Minibinder substitutions against integration host factor subunit beta

Target, integration host factor subunit beta from a Verrucomicrobiales bacterium: MFPIEEHHTLTKKGIAQYVSQQEGTERPVSQHDLQVIVHHTLDCISDALAEGRKVELRNFGVFDVVTRKARVGRNPKKPTVTVQIPPKKTVRFRPGKELKSAVSHLGLAE

Starting design, a minibinder of 74 residues: MNKKLTLKNLRELMKSIMEIQLANIKNAARKYKKAGGKKGKSKKLKKRLKRYARKFRESRKSFSEILEKYEKQQ

Co-folded model of the target and the binder:
Amino acid sequence: MFPIEEHHTLTKKGIAQYVSQQEGTERPVSQHDLQVIVHHTLDCISDALAEGRKVELRNFGVFDVVTRKARVGRNPKKPTVTVQIPPKKTVRFRPGKELKSAVSHLGLAE
Amino acid sequence: MNKKLTLKNLRELMKSIMEIQLANIKNAARKYKKAGGKKGKSKKLKKRLKRYARKFRESRKSFSEILEKYEKQQ
């Protein structure tokens, strides 16, 4: 059972709960133990990205660290004023083909 | 027809997590050696290396405790 604030947002607890419910009739791994495993999974991925490593998850997508180049921008409310936007590291996620296809069925209206 | 988390699959997942952690340690160690002993940079890299090593030991402990729990119930 999910709390109301988790209705549209999946959490680590929610992932563990979902997985625990997908097990068959044999001895299912408890939700608590799954939460530990999910935590360590995401933590090691986070650390790998912090080290600049690419994380490739087959049939899901690829996380990598990219550098956004320095550029000049403008505040729409003050278009005569230019702003220097320095380069910085950021994490980019590239969804795999199956994930992109699964999302494409979402509604056309804004 | 029964897609479920077996003890074998659980061990494989835990092994994969720890392999990623070991790769993170190896990468951090390489950066530490490349810093060449320069104090400020080396100190931060050494701290990061120690943190990753601690996380590996914690994962190994947690995973061992979980596996023992389910092996005794099997």

The site runs along a target helix and the loops at either end. On the target, I37, T41 and C44 form a largely nonpolar stretch bordered by H40. Toward one end lie the acidic D43, D47 and E51, with R53 just beyond; toward the other lie D33 and a loop containing R27, V29 and S30. The binder sets two helices against this surface. Helix 1 covers the nonpolar stretch and reaches R53, while helix 2 follows the acidic side past H40 to D33.

All structures and effects on binding described here come from computation, not from experiment. Each variant is built on the baseline, the best design up to that point, and compared with it. Substitutions always refer to the binder.

With I20V+R48Q in place, the binder is predicted to match the baseline. The smaller valine still reaches target C44 from helix 1. On helix 2, glutamine gives up arginine's salt bridge to target E51, and binder N24 loses its packing against target D47 and A48. The salt bridge seems dispensable here, perhaps because binder K31 also pairs with E51. The starting design remains the baseline.

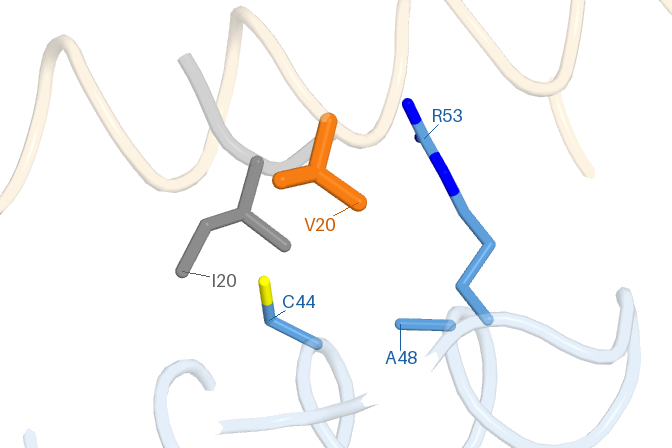
I20V beside target C44, A48 and R53, with the old side chain in gray, the new one in orange and target residues in blue. Here and below, any dashes link polar atoms that lie close in one sampled model; a bond that most other predictions lack is treated as absent in the text.

Once M14Y+Q73E is made, the modelled interaction is undermined. Binder M14 rests against target I37, whereas tyrosine finds no lasting contact, possibly because a rigid ring cannot follow the flexible methionine's path. Near the end of helix 2, glutamate loses the faint contact that Q73 has with target R27. The lost nonpolar contact is the more plausible cause, though the pair does not separate the two.

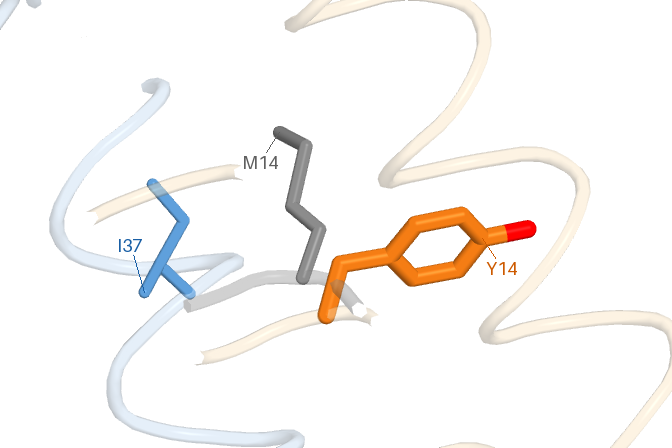
M14Y near target I37.

Relative to the baseline, L13F+S59A is predicted to favor complex formation. Leucine at binder position 13 touches only target I37, while the larger phenylalanine extends to T41 as well. On helix 2, alanine replaces serine's hydrogen bond to target H40 with a nonpolar contact. Binder F63 and I66 also close onto I37, although L10 leaves it. Fuller coverage of the nonpolar stretch probably explains the gain, which belongs to the pair. Both substitutions are carried forward as the new baseline.

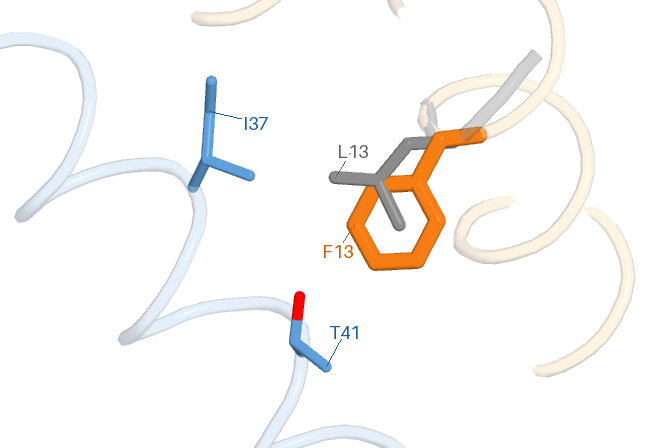
L13F with target I37 and T41.

I17Y+N24M makes predicted binding much weaker. Binder I17 sits centrally against target H40, T41 and C44; tyrosine adds a hydrogen bond to H40 but loses T41, as does the nearby binder F13. In this baseline, binder N24 hydrogen-bonds to target R53 and the backbone of C44. Methionine keeps the packing against D47 and A48 but can make neither bond. Crowding at the center and the loss of a polar anchor may both contribute.

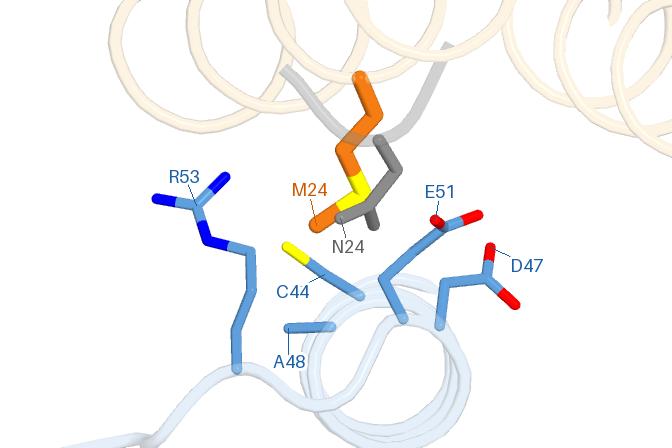
N24M among target C44, D47, A48, E51 and R53.

With L5V+N27Y in place, the binder appears in the model to equal the baseline. In the binder's N-terminal loop, valine is too short to keep leucine's packing against target E23 and V29. On helix 1, tyrosine lies against target E51 and R53, which asparagine only brushes. These changes may cancel, or both may be too peripheral to matter.

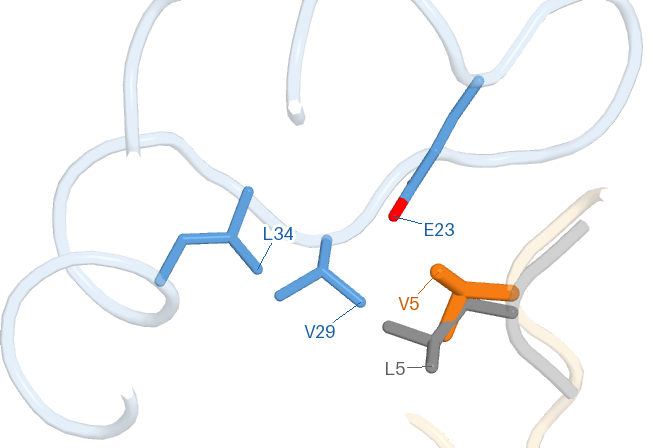
L5V near target E23, V29 and L34.

Once I20M+A28E is made, the computed interaction weakens. Methionine keeps target C44 and reaches on to I45. Glutamate at binder position 28, where alanine hardly meets the target, puts a negative charge next to target E51, and the salt bridge from binder R48 to E51 disappears. Repulsion is a reasonable explanation, although binder I17 also loses contact with C44.

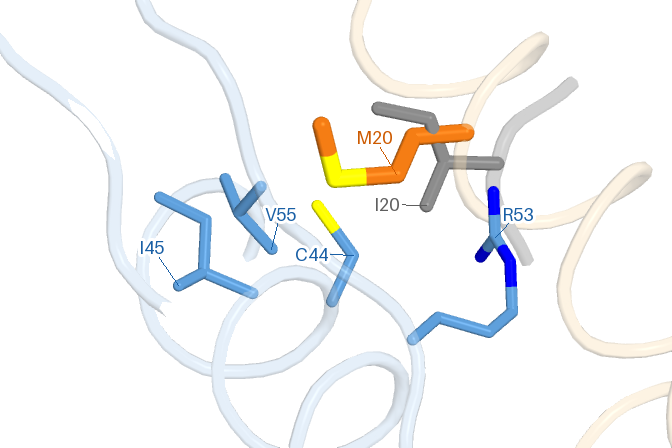
I20M with target C44, I45, R53 and V55.

Relative to the baseline, N24S+A59S is expected to disfavor complex formation. Serine at binder position 24 is polar but apparently too short, losing asparagine's hydrogen bonds and only grazing target D47, A48 and R53. At position 59, the return to serine restores the hydrogen bond to target H40 and retains contact with its ring. The visible losses are thus at position 24, but a cost from undoing S59A cannot be excluded.

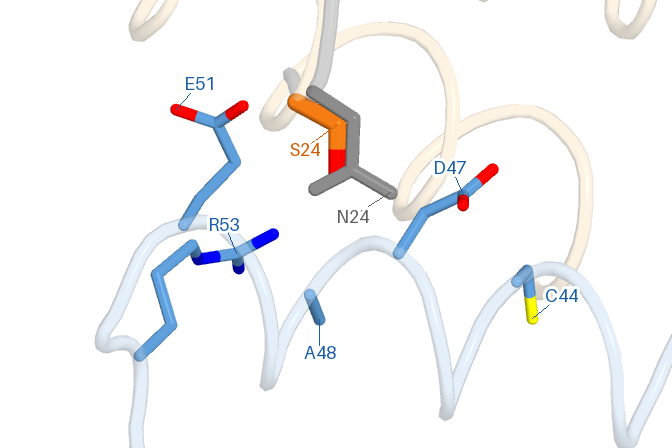
N24S among target C44, D47, A48, E51 and R53.

A28E+K69P makes modelled binding far weaker. Glutamate again sits close to the like charge of target E51. Proline removes the salt bridge from binder K69 to target D33 and, lacking a backbone amide hydrogen, probably distorts the end of helix 2. Consistent with that, binder Y70 abandons its hydrogen bonds to target D33 and the S30 backbone and shifts to R27 and P28.

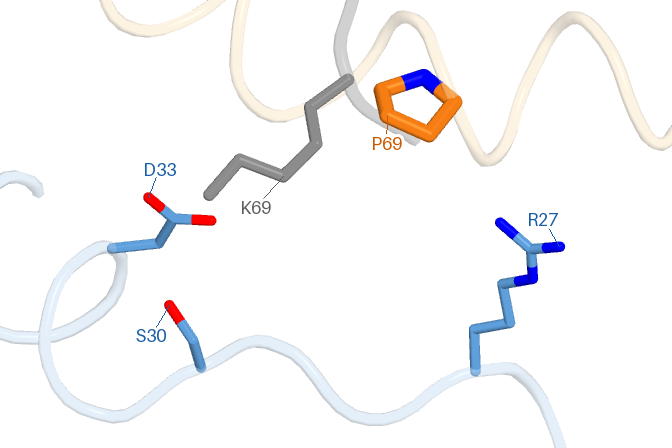
K69P near target R27, S30 and D33.

With I20M+Y52P in place, the binder is predicted to fall far short of the baseline. Methionine still meets target C44. Binder Y52 lies across target D47 and E51 and hydrogen-bonds to E51, but proline keeps none of this, and binder R48 loses its salt bridge too. A proline well inside helix 2 is likely to disturb the backbone, so the result need not mean that the tyrosine itself is essential.

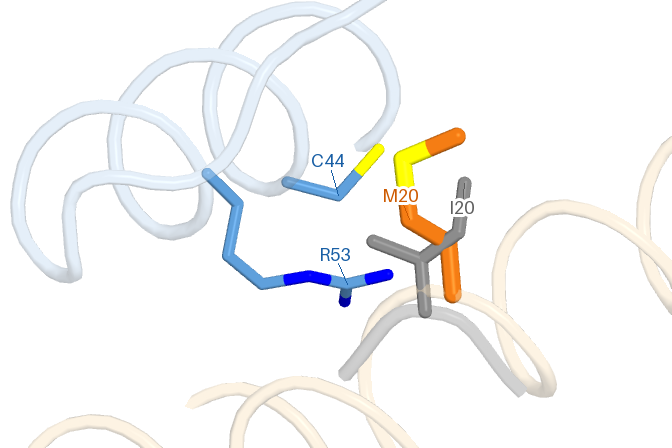
I20M beside target C44 and R53.

Once K4R+E58L is made, the modelled interaction is essentially preserved. In the N-terminal loop, arginine loses the contact that lysine makes with target G24. On helix 2, leucine skims target H40 just as glutamate does. Both positions seem marginal to the interface, and the baseline is unchanged.

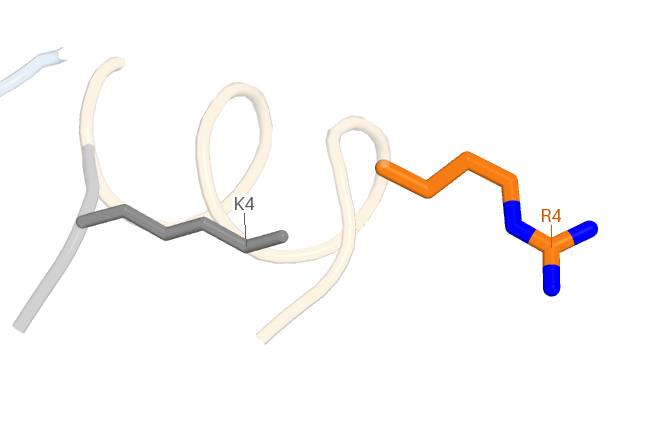
K4R, with the old binder laid onto the new pose and no target residue near enough to draw.

Relative to the baseline, F13Y+M14R is predicted to disfavor complex formation strongly. Tyrosine keeps phenylalanine's contacts with target I37 and T41 and adds a hydrogen bond to T41. Arginine at position 14 loses I37, as tyrosine did there, and binder I17 loses target H40. Bringing a hydroxyl and a charge to a nonpolar patch may cost more in displaced water than the new bond repays.

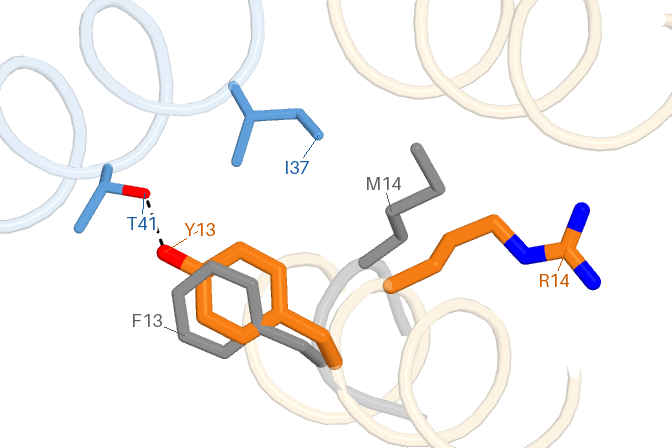
F13Y and M14R with target I37 and T41.

L5M+I20M makes no clear difference to computed binding. Methionine at position 5 keeps target E23 but loses V29, while at position 20 it touches C44 and I45. Binder Y70 trades its hydrogen bonds to target S30 and D33 for contact with R27, at no evident net cost. Since I20M is tolerated here, its earlier partners A28E and Y52P become the likelier causes of those losses.

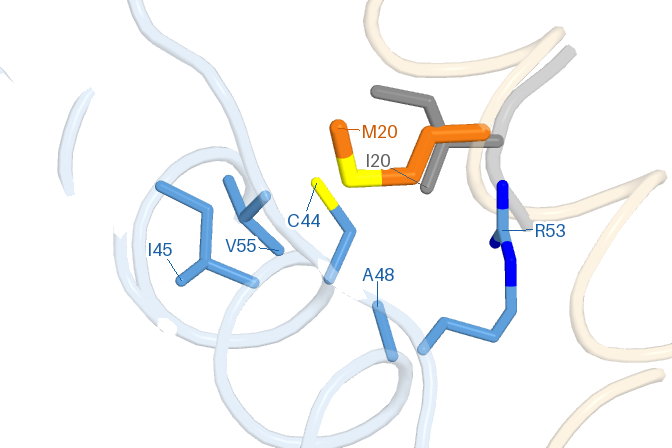
I20M with target C44, I45, A48, R53 and V55.

With Y52F+A59W in place, the binder appears in the model to underperform the baseline. Phenylalanine still covers target D47 and E51 but lacks the hydroxyl that bonds to E51. Tryptophan at position 59 hydrogen-bonds to target H40 and spreads onto D43 and C44, while binder I17 loses H40. The added contacts bring no net benefit, possibly because so large a ring crowds a space suited to a small residue.

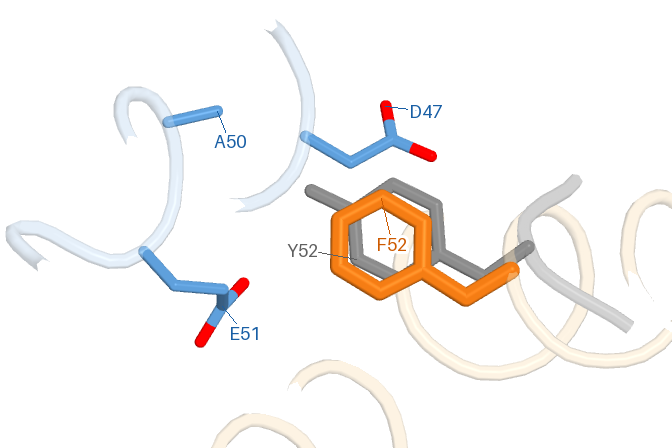
Y52F near target D47, A50 and E51.

Once N24Q+R48Q is made, the predicted interaction is severely undermined. Glutamine carries the same amide as asparagine on a longer arm, yet at position 24 it loses the hydrogen bonds to target C44 and R53 and makes only glancing contact. Q48 again gives up the salt bridge to target E51, and binder I17 comes away from H40 and C44. R48Q was tolerated alongside I20V in the starting design, so suspicion falls mainly on N24Q and the placement of its amide.

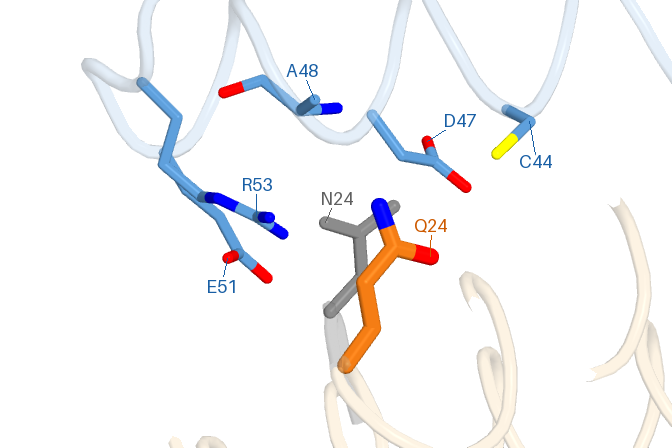
N24Q among target C44, D47, A48, E51 and R53.

Relative to the baseline, E58T+Q73K seems to leave computed complex formation unaffected. Threonine at position 58 stays at the fringe of target H40. At position 73, a backbone hydrogen bond to target R27 gives way to packing against the same residue. Neither position appears to demand a particular side chain.

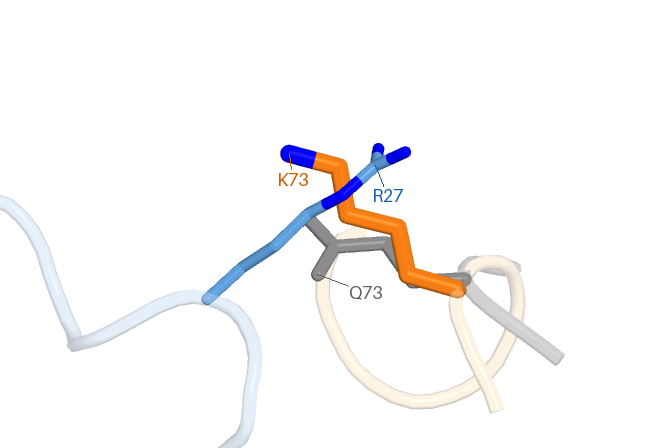
Q73K beside target R27.

N27S+K55H makes predicted binding stronger. On helix 1, serine hydrogen-bonds to target E51, which asparagine scarcely reaches. On helix 2, histidine gives up lysine's salt bridges to target D43 and D47, but still lies against D43 and hydrogen-bonds to D47. Binder R51 now pairs with D47, Y52 bonds to its backbone and Q21 meets target C44, while N24 loses its bond to the C44 backbone and I17 leaves H40. The shorter side chains may let the binder fit the acidic patch more closely, though their shares are unresolved. Both are carried forward into the baseline.

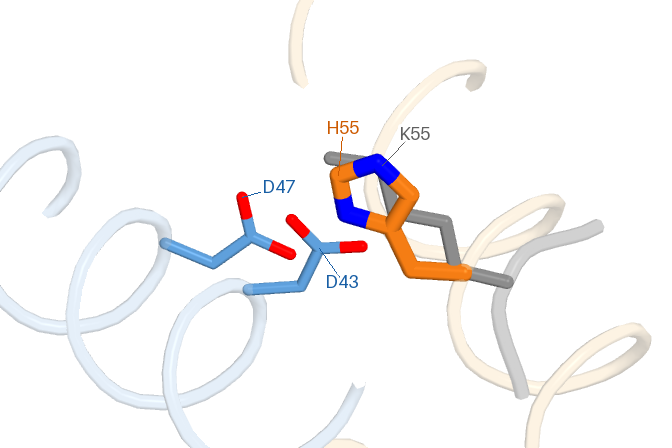
K55H with target D43 and D47.

With K31H+E68K in place, the binder is expected to perform like the new baseline. Histidine replaces lysine's salt bridge and backbone hydrogen bond to target E51 with a side-chain hydrogen bond. Binder Q21 moves from target C44 to D47, and N24 regains the C44 backbone, which may compensate. Position 68 has no persistent target contact with either charge.

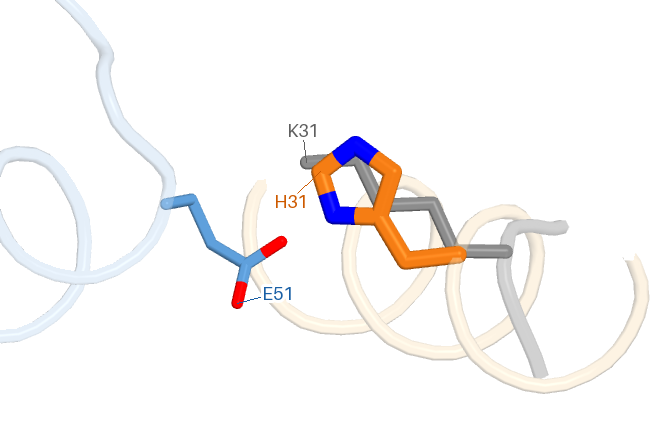
K31H beside target E51.

Once K3S+Y52T is made, the modelled interaction holds at about the baseline level. Position 3 stays clear of the target. Threonine retains contact with target D47 but loses tyrosine's hydrogen bonds and its reach to E51. Meanwhile binder Q21, N24 and R48 gain hydrogen bonds to target D47 and the backbones of C44 and A50, respectively. The ring is therefore dispensable in this setting, which supports reading the Y52P result as backbone damage.

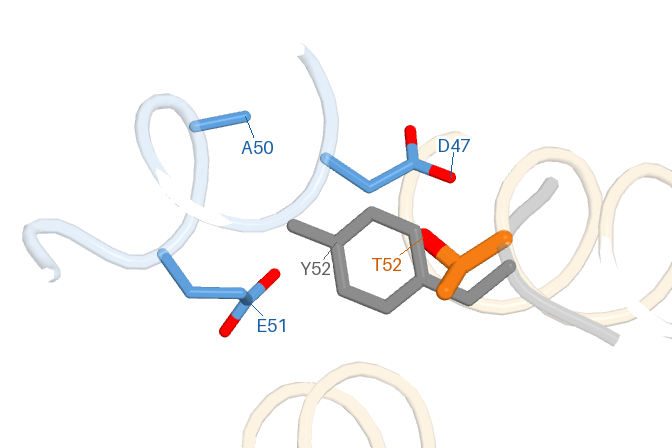
Y52T near target D47, A50 and E51.

Relative to the baseline, K3S+K31H is predicted to leave complex formation about the same. Serine in the N-terminal loop only brushes target E23. Histidine again hydrogen-bonds to target E51, with the same adjustments of binder Q21 and N24 as before, suggesting that a hydrogen bond donor can stand in for lysine here.

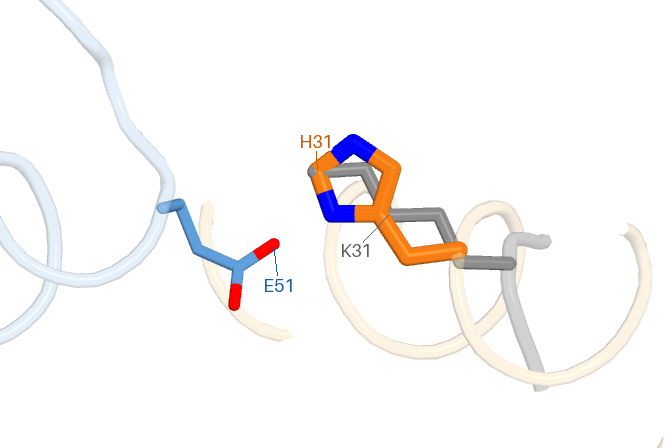
K31H with target E51.

The best design overall carries L13F+S59A+N27S+K55H. It is predicted to bind far better than the starting design, and its modelled interface is a confident one.

Final design: MNKKLTLKNLREFMKSIMEIQLANIKSAARKYKKAGGKKGKSKKLKKRLKRYARHFREARKSFSEILEKYEKQQ

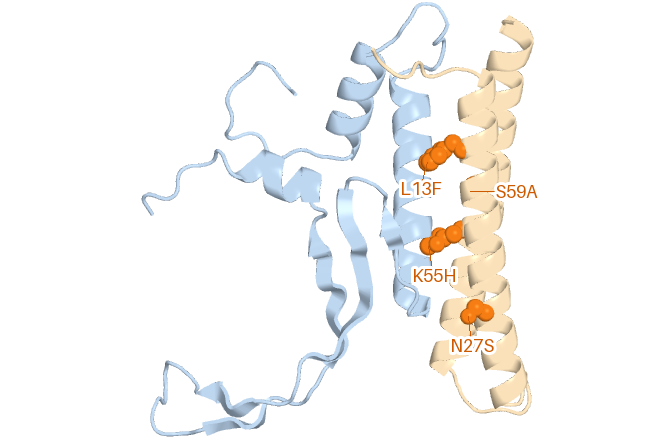
The whole final complex, with the target in pale blue, the binder in pale orange and side chains that differ from the start as orange spheres.

For this target, the predictions favor nonpolar coverage of I37, T41 and C44 by binder F13, M14, I17 and a medium-sized nonpolar residue at position 20, supported by F63 and I66. Opposite target H40, they favor a small residue at position 59, with alanine in the best design. At position 24 they favor asparagine, which fits against target D47 and A48 and bonds to R53; every variant replacing it fares worse. The acidic patch of D43, D47 and E51 is best met by hydrogen bond donors and positive charges, here binder S27, K31, R48, R51, Y52 and H55, although several seem individually replaceable. Binder K69 and Y70 meet target D33 at the other end.

The predictions argue against proline in helix 2, a negative charge beside target E51, polar or charged groups at positions 13 and 14, and bulky rings at positions 17 and 59, with the caution that each was tested alongside another substitution. Peripheral positions 3, 4, 5, 58 and 68 appear to offer the most freedom.